Scientist: What stands out on this face of 3-dehydroquinate dehydratase is an aspartate in a loop, with a glutamate and a lysine close by. The binder is a nanobody that sets an arginine from its third loop (CDR3) among them. Both chains are numbered sequentially from their first residue.
Target sequence: MSAKAKILLVNGPNLNLLGRREPGHYGHHTLDSIVQNMKNTANSADVELEHIQSNAEHELIDAIHSTDANFIIINPAAFTHTSVAIRDAILGVAIPFIEVHLSNVHAREPFRHHSYFSDKAVGVICGLGADGYQFALKSAINRLQGPSA
Starting nanobody, the first reference: QVQLVESGGGLVQAGGSLRLSCAASGRTLWLSAMGWFRQAPGKEREFVAAIDLRGGNTYYADSVKGRFTISRDNAKNTVYLQMNSLKPEDTAVYYCAARVRRSKDFREESFDYWGQGTQVTVSS

Structure prediction before any mutation:
């Protein structure tokens, strides 16, 4: 059914290891559990959620190029600080997006303080763990549907 | 979930101009594009023009380039088609169309919502 809005969730490198490493930064949620909870939230609002996670920059770029989504939620992970290519892919398709980080990148190493995405994002959510994904999702849904009747 | 209402059709002499309007109501924030198609008697519905509601890019069929201009008023959820230098072959029912998901093509199958149509008749 093509009349249903779609949000594309993009997760960058190493996020497939959530719940298995570095609990202090990422908590105990697996990526699969975060995505499933987001799909449940989107389904309740009659919005489709599509997800890609990849360690390969070109796979993320190709997914962005080919998507029919109306909105993007992206956690670029390490590509936040290095990838002009993914930045240019999002700007090229002109799809609005929210940037998400599990950790507070501003409280980490100096090289994590700059983002190739934040200046063009609708908004940035960082440091709120798995909740940040849900907040981004609710914001995206509100922007797509407008106020409830 | 989206209703489209056209207006502005009518009879005009060749070389004249008309401006069509399409007002959208309902869940209009879901829409990625709006546009116009037309259908002359005995012919298939054909693409005329479209506007991308996010980036504002406009697209035109070759037969109308330079003569027709599509524009929008986001405050009123309305799209306009300014038709200049009209020819008898522009005679058709003009349909407003809208779609939710992005698409790279302008085939009528990529559009989800349609208006009832408005007649444009260009006399010689």
């Amino acid at each position: 059914m093509s009349a249903k809005a779609k949000i594309l969730l993009v997760n960058g490198p190493n996020l497939n290891l959530l719940g298995r490493r570095e609990p202090g930064h990422y908590g105990h949620h697996t990526l699969d559990s975060i995505v499933q909870n987001m799909k449940n939230t989107a389904n309740s609002a009659d919005v489709e959620l599509e997800h890609i996670q990849s360690n390969a920059e070109h796979e993320l770029i190709d997914a962005i190029h080919s998507t029919d989504a109306n909105f993007i939620i992206i956690n670029p992970a390490a590509f936040t600080h290095t990838s002009v290519a993914i930045r240019d892919a999002i700007l090229g398709v002109a799809i609005p997006f929210i940037e998400v980080h599990l950790s507070n990148v501003h409280a980490r190493e100096p090289f994590r303080h700059h983002s190739y995405f934040s200046d063009k994002a609708v908004g940035v959510i960082c440091g709120l763990g798995a909740d940040g994904y849900q907040f981004a999702l609710k914001s995206a849904i509100n922007r797509l549907q407008g106020p409830s009747a | 979930q989206v209703q489209l209402v056209e207006s502005g059709g009518g009879l005009v002499q060749a070389g004249g101009s008309l401006r069509l309007s399409c007002a959208a109501s309902g869940r209009t924030l879901w829409l990625s594009a709006m546009g116009w198609f037309r259908q002359a008697p005995g012919k298939e519905r054909e693409f005329v023009a479209a506007i991308d509601l996010r980036g504002g890019n406009t697209y035109y069929a070759d037969s109308v380039k330079g003569r027709f201009t599509i524009s929008r008023d986001n405050a009123k959820n309305t799209v306009y088609l300014q038709m200049n230098s009209l020819k008898p072959e522009d005679t058709a029912v003009y349909y407003c169309a809208a779609r939710v998901r992005r698409s790279k093509d302008f085939r009528e199958e990529s559009f989800d919502y349609w208006g009832q149509g408005t007649q444009v008749t260009v006399s010689s």

Colleague: That aspartate is the target's Asp68, and its neighbours are the target's Glu48 and Lys6. Nothing here is measured: the structures are modelled, and every verdict on binding comes from a model's rating of the interface. Whether any of these designs really binds is unknown.

Scientist: Take the first design: tyrosine in place of Leu29 in CDR1, and glutamine in place of Arg101 in CDR3. Leu29 only grazes the target's Arg143, Leu144 and Gly146. Arg101 forms salt bridges with the target's Glu48 and Asp68, hydrogen-bonds through its side chain to the backbone of Lys4, and lies near the like-charged Lys6. What happens?

Colleague: The pair is predicted to weaken binding, so the reference stays. The model gives no trustworthy placement for either new side chain. Glutamine carries no charge and cannot form those salt bridges, which may contribute, but the two edits are not separated.

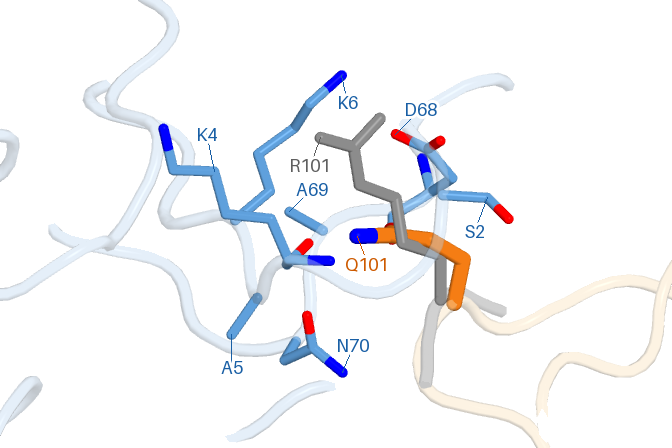
Glutamine (orange) in place of the binder's Arg101 (gray), laid onto the earlier pose beside the target's Lys4, Lys6 and Asp68 (blue). In every panel, a dashed line is a polar contact in that particular model; the text goes by what most predictions agree on, which may be fewer bonds.

Scientist: Next, threonine in place of Ser110, in CDR3. The serine has no steady contact with the target.

Colleague: Computed binding stays about level, and the reference is kept. The threonine's position is uncertain. Swapping one small hydroxyl side chain for another, away from any firm contact, probably changes little.

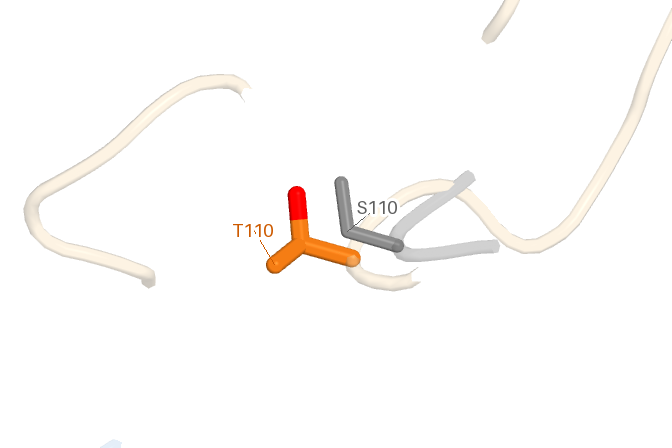
Threonine in place of the binder's Ser110, with no target residue close enough to be drawn.

Scientist: Now three edits together: glycine in place of Leu29, phenylalanine in place of Arg54 and serine in place of Gly55, the last two in CDR2. Arg54 rests against the target's Asn70 and its side chain hydrogen-bonds to that residue's backbone. Gly55 touches nothing steadily.

Colleague: This design is more likely to bind, by the model, and becomes the reference with all three edits. Phe54 now lies against the target's Asn70 and Pro96, Ser55 brushes Ala94, and Gly29 keeps only a light touch on Leu144. Elsewhere, the binder's Arg102 loses a hydrogen bond to the backbone of Thr67. A nonpolar ring plausibly suits the proline, though the gain belongs to the trio.

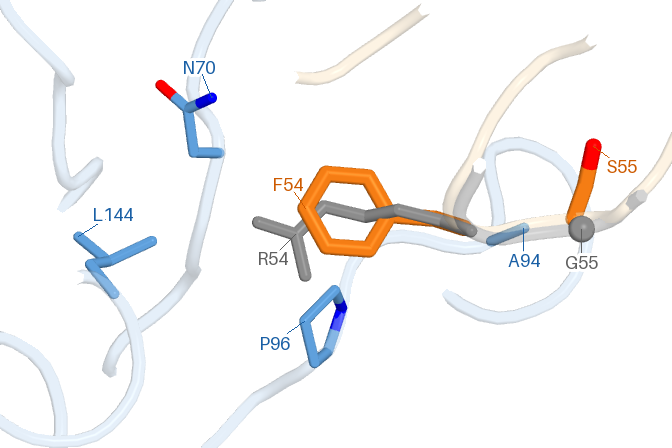
Phenylalanine in place of the binder's Arg54 and serine in place of Gly55, near the target's Asn70, Ala94 and Pro96.

Scientist: From there, lysine in place of Arg27 in CDR1 and tyrosine in place of Arg101. Arg27 makes slight contact with the target's Asp46; Arg101 still holds its salt bridges.

Colleague: The complex is predicted to be strongly destabilized, and the reference stands. Neither new residue is placed with confidence. Tyrosine's lack of positive charge is a likely factor, but this design cannot separate it from the lysine.

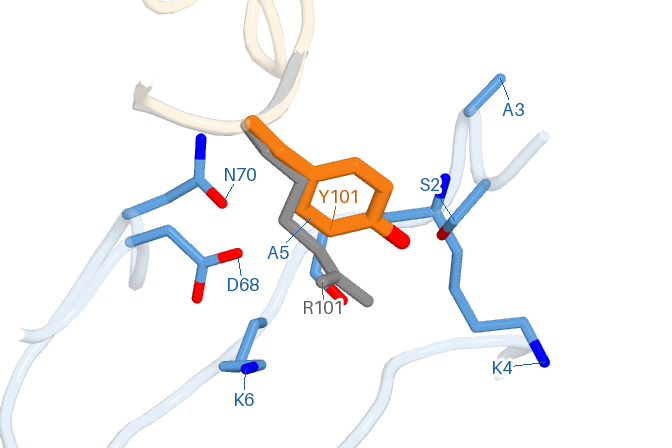
Tyrosine in place of the binder's Arg101, laid onto the earlier pose near the target's Lys4, Lys6 and Asp68.

Scientist: What about tyrosine in place of Trp30 in CDR1, with aspartate in place of Arg99 in CDR3? Trp30 spreads over the target's Ala3, Lys4, Ala5, Leu144 and Gln145, while its backbone hydrogen-bonds to Asn70 and to the backbone of Leu144. Arg99 has no steady target contact.

Colleague: Much less likely to bind, by the model; the reference is unchanged. The new pose is unreliable, so the contacts don't show which edit does the harm. One trims an aromatic side chain, the other reverses a charge.

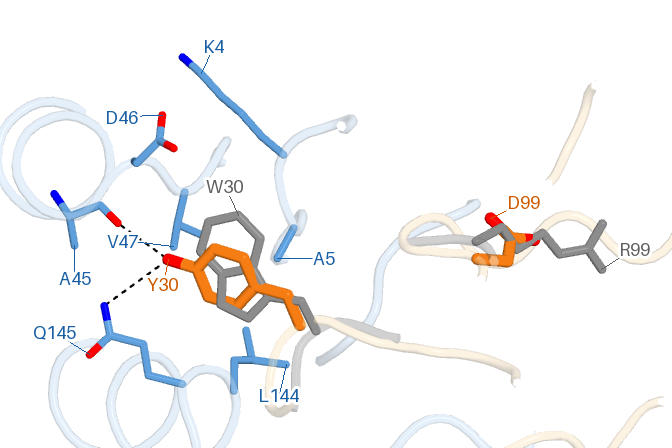
Tyrosine in place of the binder's Trp30 and aspartate in place of Arg99, near the target's Lys4, Asp46 and Leu144.

Scientist: Then tyrosine in place of Arg101 by itself, with the same salt bridges to the target's Glu48 and Asp68 at stake?

Colleague: Computed binding goes down sharply, and the reference remains. With Arg27 untouched, this edit alone is enough for a large predicted loss. No reliable new contacts emerge; the likely reason is that tyrosine cannot supply the positive charge facing the two acids.

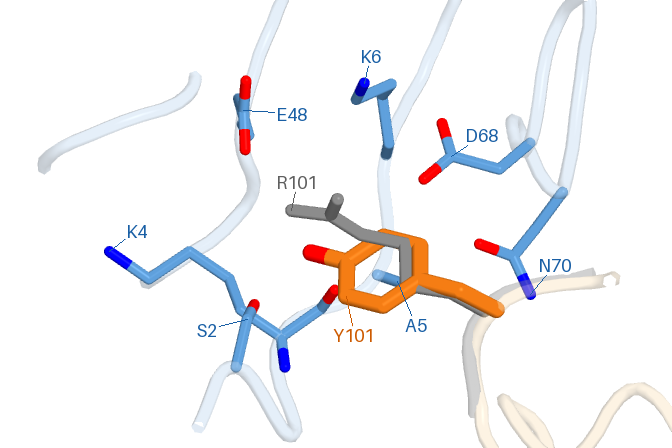
Tyrosine in place of the binder's Arg101 as a single edit, laid onto the earlier pose near the target's Lys6, Glu48 and Asp68.

Scientist: Another trio: glutamate in place of Gly29, glycine in place of Arg101 and leucine in place of Tyr113 in CDR3. Gly29 skims the target's Leu144, Tyr113 skims Ala3, and Arg101 is bound as before.

Colleague: Computed to be highly unfavorable, so nothing is carried forward. None of the three settles into a dependable position. Glycine removes the charged side chain altogether, which probably matters, but the shares of the other two remain unknown.

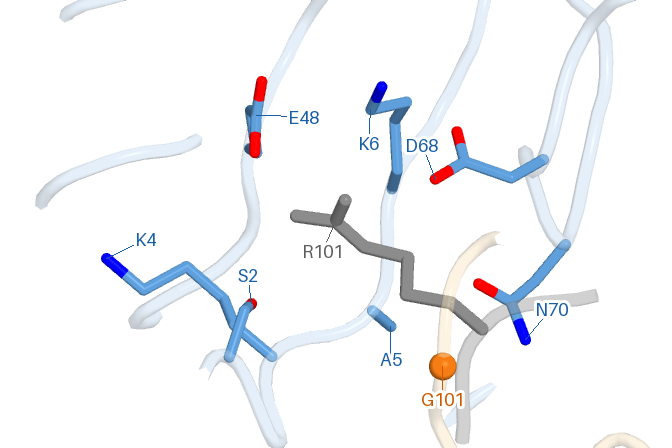
Glycine in place of the binder's Arg101, laid onto the earlier pose near the target's Lys6, Glu48 and Asp68.

Scientist: Methionine in place of Ser55, then, where the serine just brushes the target's Ala94?

Colleague: It is predicted to weaken binding, and Ser55 stays in the reference. Methionine's placement is unclear. It is larger and less polar than serine, and may simply be too big for this spot.

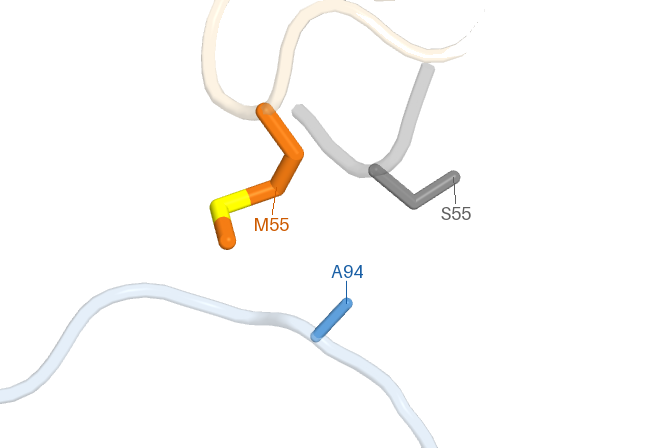
Methionine in place of the binder's Ser55, near the target's Ala94.

Scientist: Consider two neighbours in CDR3: asparagine in place of Arg101 and tyrosine in place of Arg102. Arg102 lies against the target's Asp68, Ala69 and Ile95, its side chain hydrogen-bonds to the backbone of Val93, and its backbone bonds to that of Asp68.

Colleague: A large predicted loss of binding follows, and the reference holds. The model finds no firm position for either residue. Two positive charges vanish beside an acidic residue, a plausible cause, though Arg102 is never tested alone.

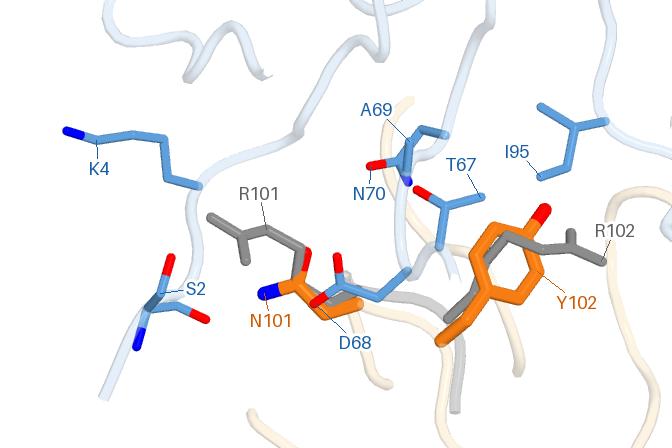
Asparagine in place of the binder's Arg101 and tyrosine in place of Arg102, laid onto the earlier pose near the target's Asp68, Ala69 and Ile95.

Scientist: And aspartate in place of Gly29 with phenylalanine in place of Ser55? Both old residues make only light contact, with the target's Leu144 and Ala94 respectively.

Colleague: The model expects a much less stable complex, and the reference is kept. Neither residue is reliably placed. Phenylalanine, like methionine, is bulky for position 55, while aspartate brings a new charge; which counts more is open.

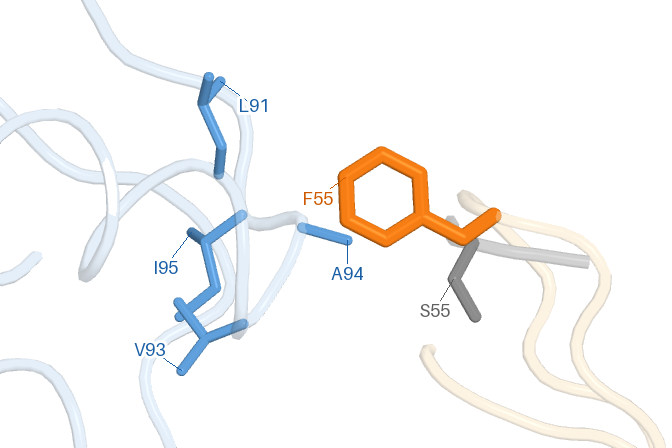
Phenylalanine in place of the binder's Ser55, laid onto the earlier pose near the target's Val93, Ala94 and Ile95.

Scientist: Back to Trp30, with valine in its place as a single edit. The tryptophan still covers the target's Ala3 to Ala5, Leu144 and Gln145, and makes its backbone bonds to Asn70 and Leu144.

Colleague: This edit is predicted to strengthen binding, and Val30 enters the reference. It touches fewer target residues, only Ala5 and Leu144, yet keeps both backbone bonds, and the binder's Phe54 now also reaches Ala94. Perhaps a compact nonpolar side chain is enough here.

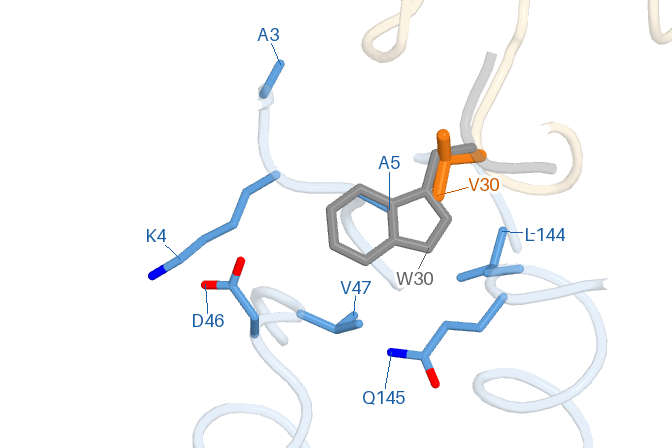
Valine in place of the binder's Trp30, near the target's Lys4, Ala5 and Leu144.

Scientist: On that reference, tryptophan in place of Arg101 and aspartate in place of Tyr113. The arginine keeps its salt bridges; the tyrosine lightly meets the target's Ser2 and Ala3.

Colleague: Computed binding falls steeply, leaving the reference as it is. Both new side chains lack a credible position. Tryptophan is large but uncharged, so it cannot replace the arginine's salt bridges; aspartate's part is not isolated.

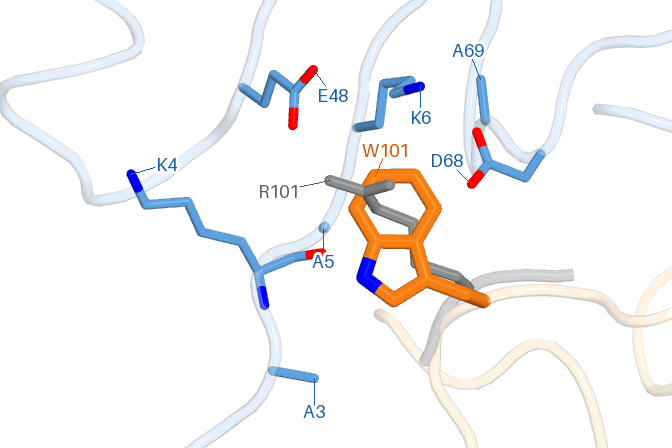
Tryptophan in place of the binder's Arg101, laid onto the earlier pose near the target's Lys6, Glu48 and Asp68.

Scientist: Asparagine in place of Asp52 in CDR2? The aspartate has no steady contact with the target.

Colleague: Far less likely to bind, by the model, so Asp52 remains. The asparagine has no confident placement, and the contacts don't explain so large a drop.

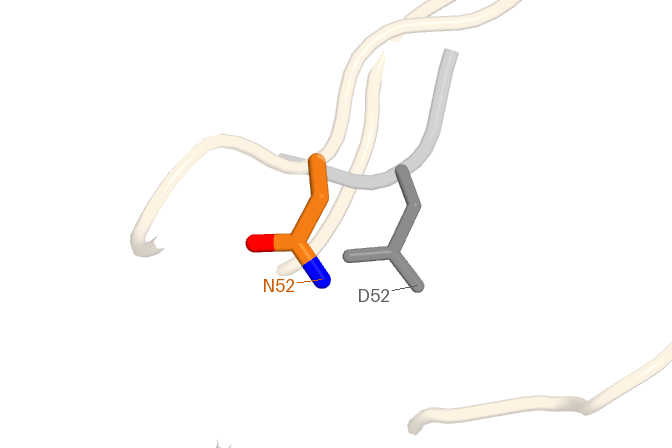
Asparagine in place of the binder's Asp52, with no target residue close enough to be drawn.

Scientist: Now threonine in place of Ser110 again, this time with asparagine in place of Asp112, also in CDR3. Ser110 still lacks a steady contact, and Asp112 lies against the target's Ala3.

Colleague: The pair is computed to be favorable, and both edits join the reference. Thr110 now meets the target's Met1. Asn112 keeps Ala3 and its side chain gains a hydrogen bond to the backbone of Met1. The binder's Thr28 also bonds to Ser148 through its backbone, and Arg101 reaches Ser2. Threonine alone changed little in an earlier reference, which hints at Asn112 without proving it.

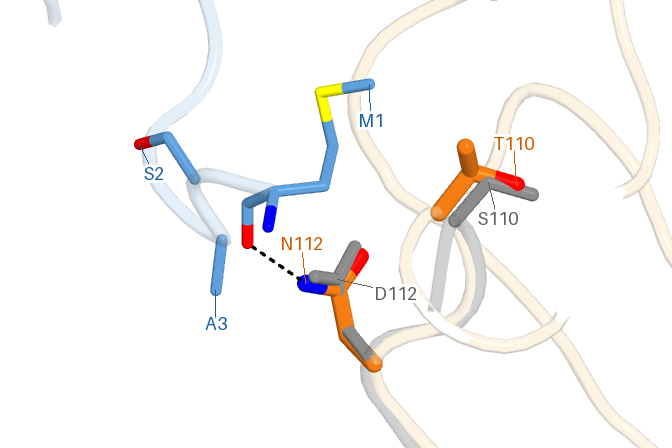
Threonine in place of the binder's Ser110 and asparagine in place of Asp112, near the target's Met1, Ser2 and Ala3.

Scientist: Position 30 once more: methionine in place of Val30, which rests on the target's Ala5 and makes the backbone bonds to Asn70 and Leu144.

Colleague: Here computed binding goes up by a large margin, and Met30 is carried forward. Both backbone bonds persist, but the steady contact with Ala5 is gone. The listed contacts therefore don't account for the gain.

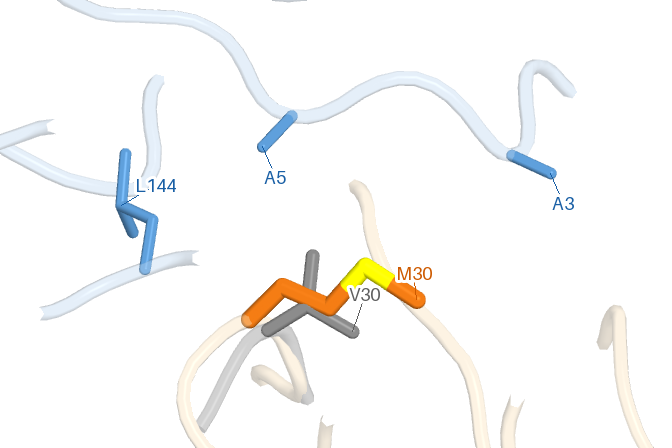
Methionine in place of the binder's Val30, near the target's Ala3, Ala5 and Leu144.

Scientist: Does asparagine in place of Asp52 fare differently on this reference? The aspartate still has no steady target contact.

Colleague: It is again predicted to weaken binding, though less severely, and Asp52 stays. Asn52 touches nothing steadily either. Around it, the binder's Arg101 meets the target's Met1, while Arg102 trades its bond to the backbone of Val93 for bonds to the backbones of Thr67 and Asp68. These shifts leave the loss unexplained.

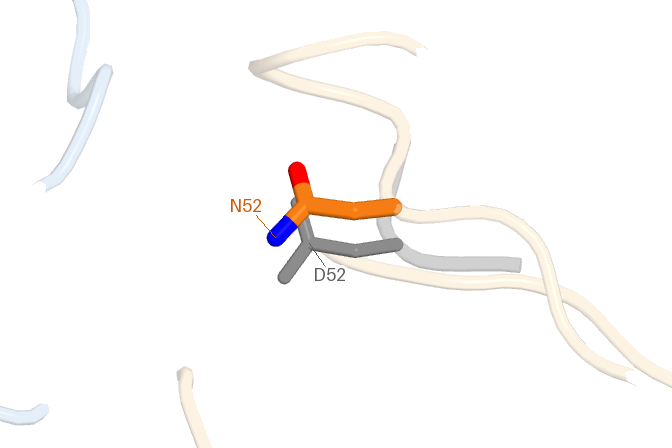
Asparagine in place of the binder's Asp52 in the later reference, with no target residue close enough to be drawn.

Scientist: Which design is best overall?

Colleague: The one carrying Met30, with Gly29, Phe54, Ser55, Thr110 and Asn112. It is predicted to bind far better than the start, with a confidently modelled interface.
Best design: QVQLVESGGGLVQAGGSLRLSCAASGRTGMLSAMGWFRQAPGKEREFVAAIDLFSGNTYYADSVKGRFTISRDNAKNTVYLQMNSLKPEDTAVYYCAARVRRSKDFREETFNYWGQGTQVTVSS

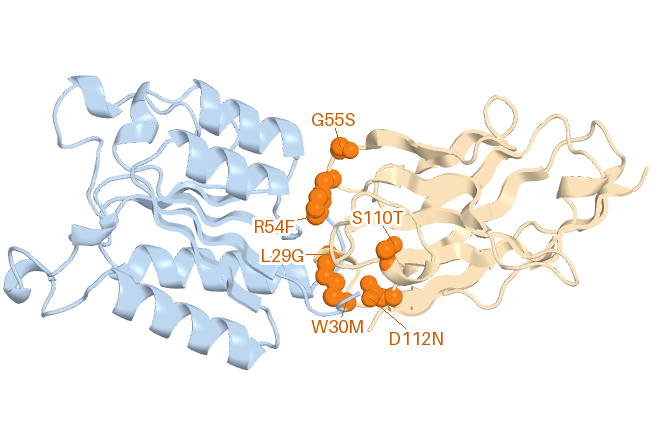
The whole final complex, with the target in pale blue, the binder in pale orange and the side chains that differ from the start as orange spheres.

Scientist: So what does this target want from a binder?

Colleague: Above all, the predictions favor an arginine at binder position 101, facing the target's Glu48 and Asp68. Every uncharged replacement tried there scores worse, and tyrosine does so on its own. Arg102 beside it looks worth keeping, though its one replacement came with a change at 101.

At position 30, they favor a nonpolar side chain that leaves the backbone bonds to the target's Asn70 and Leu144 intact: valine improves on tryptophan, and methionine on valine. At 54, phenylalanine suits the surface around the target's Asn70, Ala94, Ile95 and Pro96, though it arrived with two other edits. Asparagine at 112 can bond to the target's N-terminal backbone, with credit shared with Thr110.

What to avoid: bulk at position 55, where methionine alone is unfavorable, and probably acidic residues at 29, which fail only in combinations. Keep Asp52 as well. It touches no target residue steadily, yet replacing it is predicted to hurt in both references tried, a reminder that a contact list does not capture everything that matters.